Minibinder design against an Anaeromyxobacter hydrogenase maturation protease

Target sequence: MVRIAVVGLGNVLMGDDGFGPYVAHLLEAWYEWPDDVQVVELGTQGLDLTPYVRGVQALLVLSSIHRGGAPGTLHRLERAEILDRELPNREPSLRNSPYEPGVRNLVLTLQFTGGAPSDVWVLGAQPESIELNGGLSESVKPALSRAVSEVLGILKTAGVTPRERLPRPDVQPWWEIRQP

Starting binder, 63 residues: MSRREEILESIEFLLEDAESILYRMERELAGKSEEVRRQFIEMFYRYYGKRFKALFELLEEVQ

Structure prediction before any mutation:
Amino acid sequence: MVRIAVVGLGNVLMGDDGFGPYVAHLLEAWYEWPDDVQVVELGTQGLDLTPYVRGVQALLVLSSIHRGGAPGTLHRLERAEILDRELPNREPSLRNSPYEPGVRNLVLTLQFTGGAPSDVWVLGAQPESIELNGGLSESVKPALSRAVSEVLGILKTAGVTPRERLPRPDVQPWWEIRQP
Amino acid sequence: MSRREEILESIEFLLEDAESILYRMERELAGKSEEVRRQFIEMFYRYYGKRFKALFELLEEVQ
Repeated sequence: MVRIAVVGLGNVLMGDDGFGPYVAHLLEAWYEWPDDVQVVELGTQGLDLTPYVRGVQALLVLSSIHRGGAPGTLHRLERAEILDRELPNREPSLRNSPYEPGVRNLVLTLQFTGGAPSDVWVLGAQPESIELNGGLSESVKPALSRAVSEVLGILKTAGVTPRERLPRPDVQPWWEIRQP
Repeated sequence: MSRREEILESIEFLLEDAESILYRMERELAGKSEEVRRQFIEMFYRYYGKRFKALFELLEEVQ
């Protein structure tokens, strides 16, 4: 049974909105994961999450996060911030993640129906641009390695240490625009 | 709302999302090289194809 779900959310066709899927892609390429950990690239629709979240102990969501700071600044939201009932009503322009409402709603539903994770995190980078583009902006791309390190740190607290593939594979996601 | 109806709504949302992206591609890629445009078309097919396939598989599983 899957104990921990790591999910990348975002539209990879929309510039820095592809950050979450990009990190998930790197995690899958660079590491071998135990059978009780699932790392997946997902889209933006809420139903995509349910099969991956119900019954897991921990959920880590990777996405872009609009919290402030320079583009590429890495942000981490924890369960209390994600489930804050007042935040969406007080300052809608200060939403921390474009996918947070879907994550929040799913976790709340599972708390009512059963199978809600005990731990929830959202990790992501402040975007520079979410315009049509295959790949990350120059200001956001350096956050990829920091996000991978942060994910490994979080998962270590949950008793997971994946095996790094050596030599580390060279990675270019299929959605990244190639220029001569 | 039933599970089937939720899946159908997700498909409808995905269709609207795909149409929006196609419209943006038409406008925003006009000045790009033919190779860049071809890459975006391939990415569009791969991204939305995978998502539609997943939703249709879920639809097949419900009674």

The target site is mostly loops, including G10 to M14, L42 to D48, E131 to G134 and W174 to Q179. The binder starts with its first helix against the target's M14 and L132, and its second across L13, W174, I177 and their neighbours. All structures and binding changes here are computational predictions, not observations. Each step is made on the reference, the best design so far, and compared with it.

Step 1 changes A to R at position 54, in the second helix. Predicted affinity is about the same, so the mutation is dropped. Neither side chain holds a steady contact with the target, which suggests the added charge finds no partner.

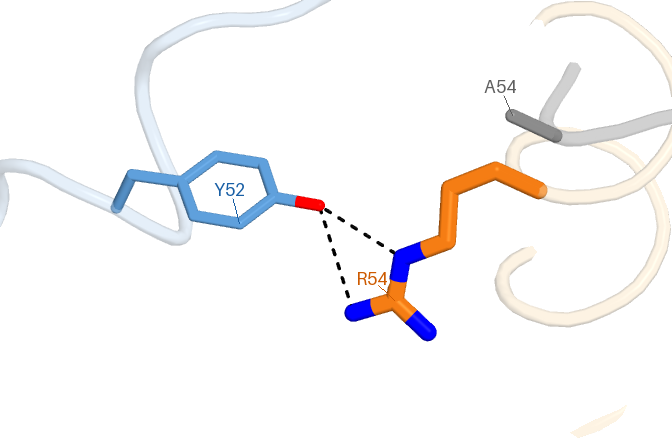
A to R at position 54 near target Y52, with the old side chain gray, the new one orange and target residues blue. Each close-up shows one of several predicted models, with close polar atoms joined by dashes; only those that persist from model to model count as bonds in the text.

Step 2 changes R to Q at position 51, also in the second helix. Predicted affinity is higher, and this becomes the reference. Arginine rested against target G43, whereas glutamine hydrogen bonds to the backbone of T44. Binder Y47 also gains a bond to the target's G10 backbone. A neutral amide seems well suited to this loop's exposed peptide groups.

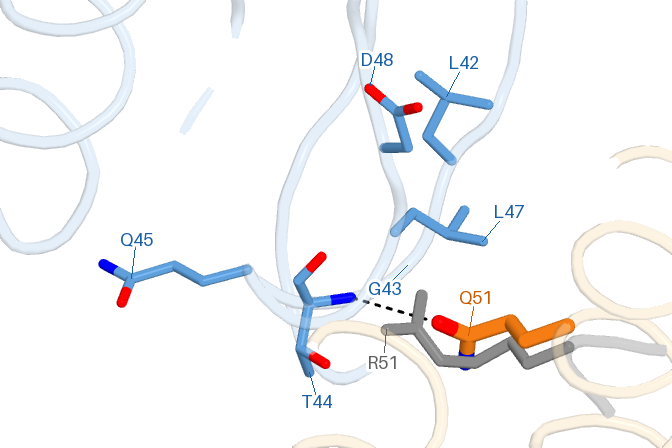
R to Q at position 51, beside target residues L42 to Q45.

Step 3, L to M at position 58, leaves predicted affinity essentially unchanged, and leucine stays. It packs against target P51, while methionine only grazes D48, P51 and Y52. This end of the second helix appears to tolerate a looser fit.

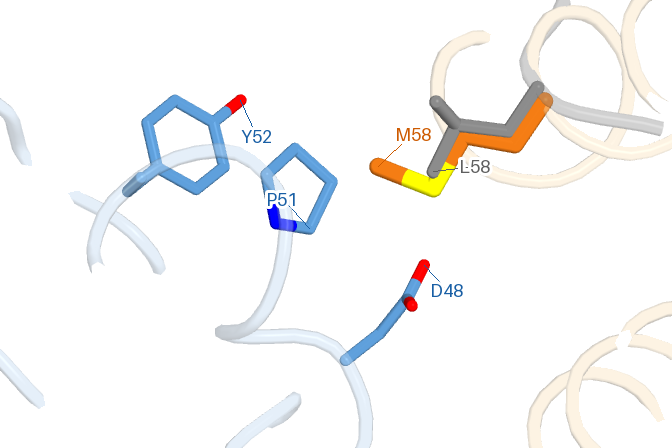
L to M at position 58, with target D48, P51 and Y52.

Step 4 is Y to H at position 48. Predicted affinity is lower, so tyrosine is retained. Its hydrogen bond to target N11 gives way to a faint contact with L13, probably because histidine is too short. Binder Y47 and Q51 also lose their bonds to the target's G10 and T44 backbones.

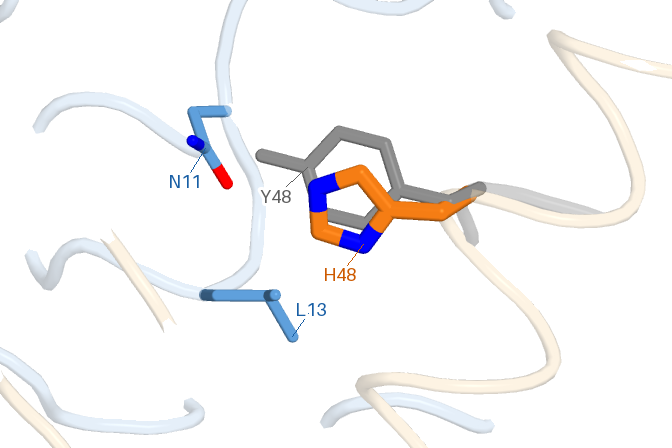
Y to H at position 48, with target N11 and L13.

Step 5 combines M to I at position 25 with Q to R at position 51. The pair has lower predicted affinity and is discarded. In the first helix, isoleucine lies against target L132 as methionine did. Arginine gives up the T44 backbone bond and only skims target E41 to G43. Step 2 points to arginine as a cause, but the isoleucine's share is unknown.

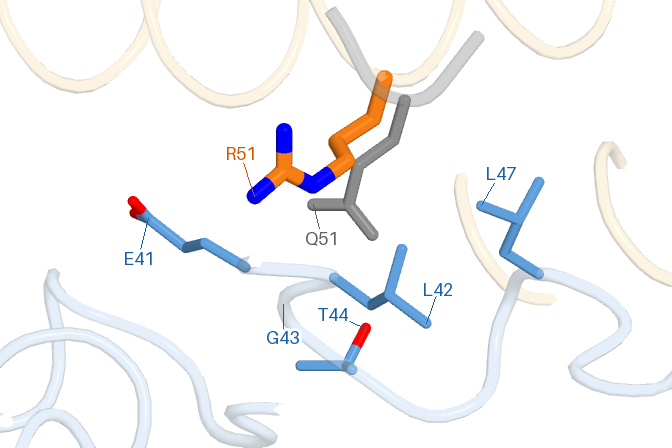
Q to R at position 51, beside target residues E41 to T44.

Step 6 changes Q to T at position 51. Predicted affinity is lower, and glutamine stays. Threonine makes just a slight contact with target Q45. Elsewhere, binder Y48 settles against target L13, while binder R3 loses its salt bridge to D48. Glutamine's length and amide apparently fit the T44 backbone better than either short threonine or long, charged arginine.

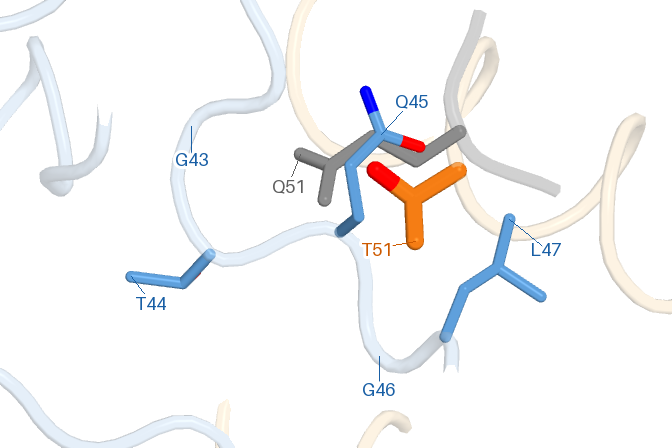
Q to T at position 51, beside target residues G43 to L47.

Step 7 is F to L at position 44, in the second helix. Predicted affinity is much lower, and the mutation is rejected. The binder can no longer be placed reliably on the target. Phenylalanine only brushed target L13, so its contacts do not explain the loss. The ring may support the binder's own packing.

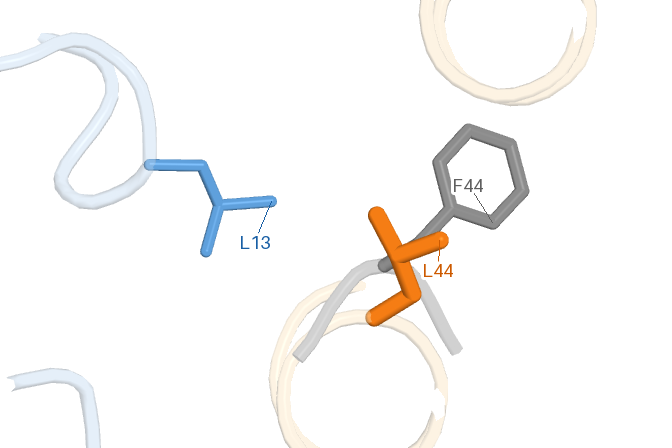
F to L at position 44, with target L13.

Step 8, E to L at position 28 in the first helix, gives far lower predicted affinity and is not kept. Glutamate packs against target L132 close to the like-charged E131, so leucine might seem a natural fit, yet it yields no dependable binding arrangement. The contacts leave this unexplained.

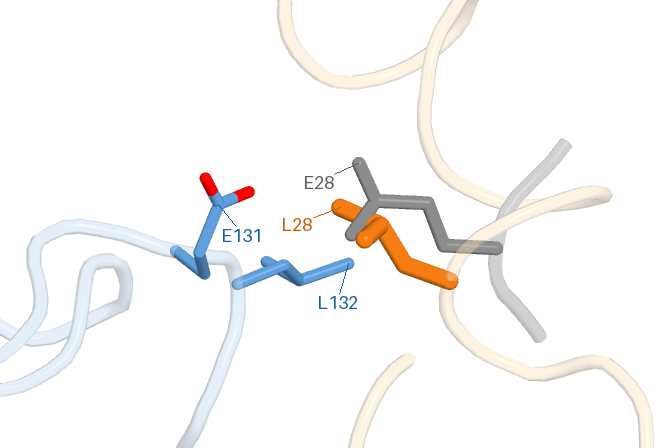
E to L at position 28, with target E131 and L132.

Step 9 changes I to V at position 7. Predicted affinity hardly moves, and the reference stands. The smaller side chain loses a marginal contact with target D48, and binder F13 comes away from G46. Neither contact seems decisive here.

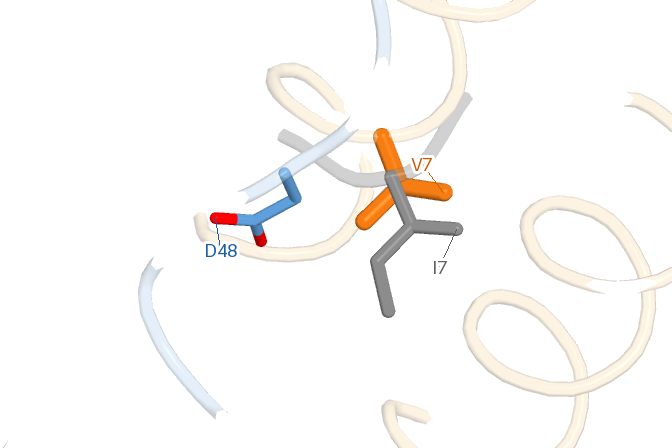
I to V at position 7, with target D48.

Step 10 changes L to I at both positions 14 and 55. Predicted affinity is lower, so both leucines remain. Position 14 loses a light touch on target T44, while position 55 still packs against L47. The hydrogen bonds from binder Y48 to target N11 and from Q51 to T44 disappear. Branching near the backbone may shift the helices, though neither mutation can be singled out.

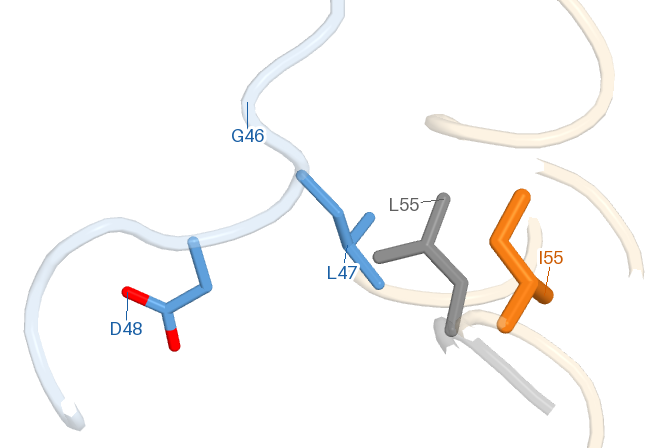
L to I at position 55, with target G46, L47 and D48.

Step 11 is Y to F at position 47. Predicted affinity is higher, making this the new reference. Removing the hydroxyl costs the hydrogen bonds to the target's G10 and T44 backbones, but the ring still packs against N11, V12 and G43, and now T44. Binder D17 gains a hydrogen bond to T44. The hydroxyl's bonds may not have repaid the cost of removing it from water.

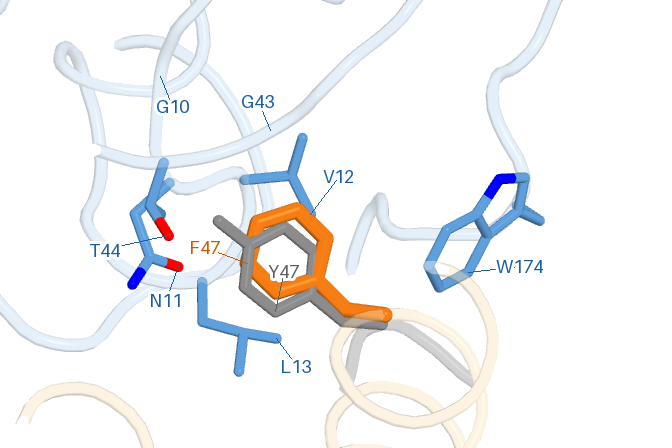
Y to F at position 47, among target G10 to L13, G43 and T44.

Step 12 pairs F to N at position 13 with D to H at position 17, both in the first helix. Predicted affinity is lower, and neither is kept. Asparagine loses the ring's packing against target G46. Histidine trades the T44 hydrogen bond for glancing contacts with N11, T44 and Q45. Either loss could contribute.

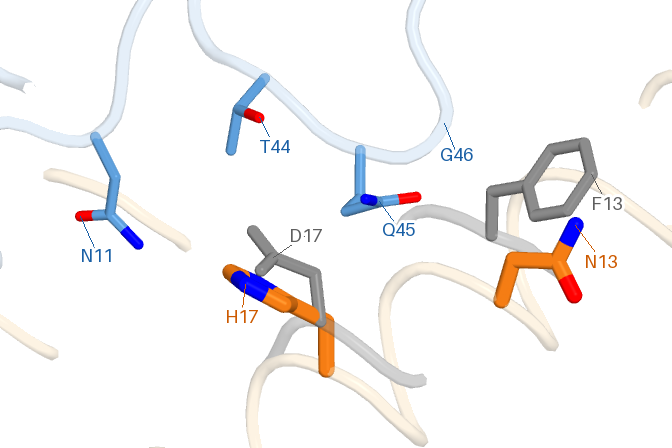
F to N at position 13 and D to H at position 17, with target N11, T44, Q45 and G46.

Step 13 changes F to K at position 40. Predicted affinity is much lower, so phenylalanine stays. The ring lay against target L132, N133 and I177. Lysine keeps the latter two and bonds to the N133 backbone, but leaves L132. Binder M43 and F47 pick up contacts, while L29 loses target L132, M43 loses L13 and D17 loses its T44 bond. A charged, flexible chain is probably a poor filler for this largely hydrophobic patch.

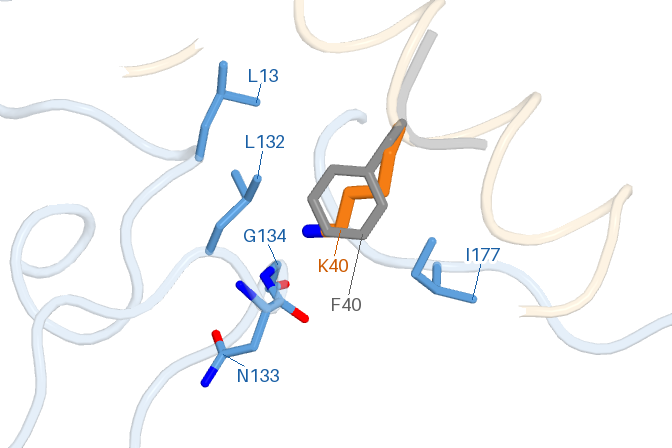
F to K at position 40, with target L13, L132, N133, G134 and I177.

Step 14, R to S at position 3, results in lower predicted affinity and is set aside. Arginine forms a salt bridge with target D48 from the start of the first helix. Short, uncharged serine makes no lasting contact, which likely explains the decline.

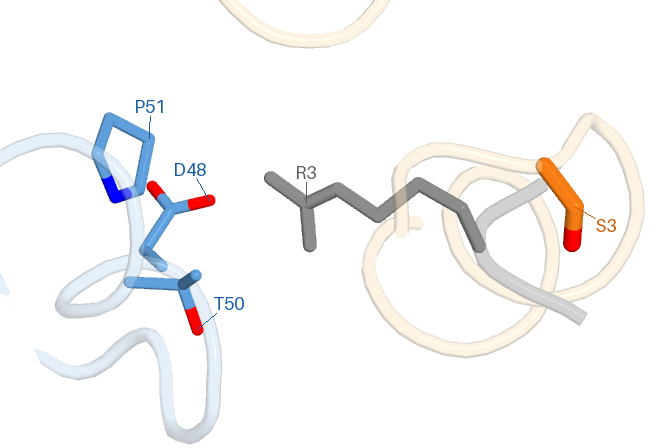
R to S at position 3, with target D48, T50 and P51.

Step 15 combines V to L at position 36 with M to I at position 43. Predicted affinity is higher, and both are carried forward. Valine only brushed target Q179 and P180, whereas the longer leucine packs against I177. Isoleucine keeps methionine's contacts with L13, W174, W175 and I177 but leaves G134, and binder F40 now reaches target L13. Closer hydrophobic packing is a plausible reason, though the two mutations cannot be credited separately.

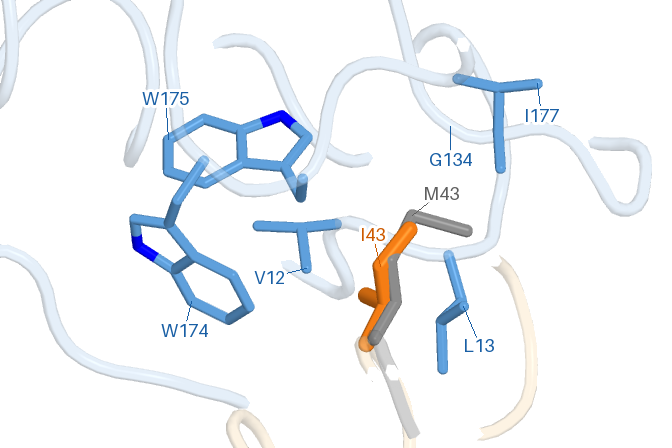
M to I at position 43, with target L13, G134, W174, W175 and I177.

The best design overall carries L36, I43, F47 and Q51. Its predicted affinity is much higher than the starting binder's, and its interface is modelled with confidence.

Final binder: MSRREEILESIEFLLEDAESILYRMERELAGKSEELRRQFIEIFYRFYGKQFKALFELLEEVQ

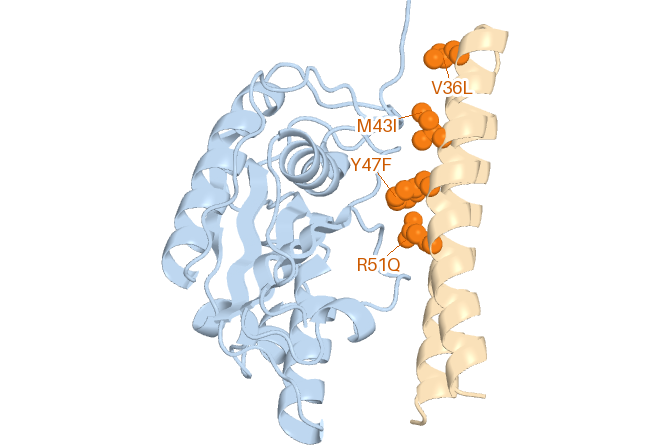
The whole final complex, with the target pale blue, the binder pale orange and the changed side chains as orange spheres.

Against this target, the predictions favor a hydrophobic second helix: binder L36, F40 and I43 cover the patch formed by target L13, L132, W174, W175 and I177, and F47 lays a plain ring against N11, V12, G43 and T44. From the first helix, I21 and R24 rest on target M14, while M25, E28 and L29 meet L132. The favored polar groups have the reach for specific partners: binder Q51 for the T44 backbone, Y48 for N11 and R3 for D48, with D17 also bonding to T44.

The predictions argue most strongly against lysine at binder position 40 and leucine at 28 or 44, even though the contacts of E28 and F44 look unpromising. They also disfavor shortening R3 or Y48, and arginine or threonine at 51. The mutations tried at positions 7, 54 and 58 make little predicted difference.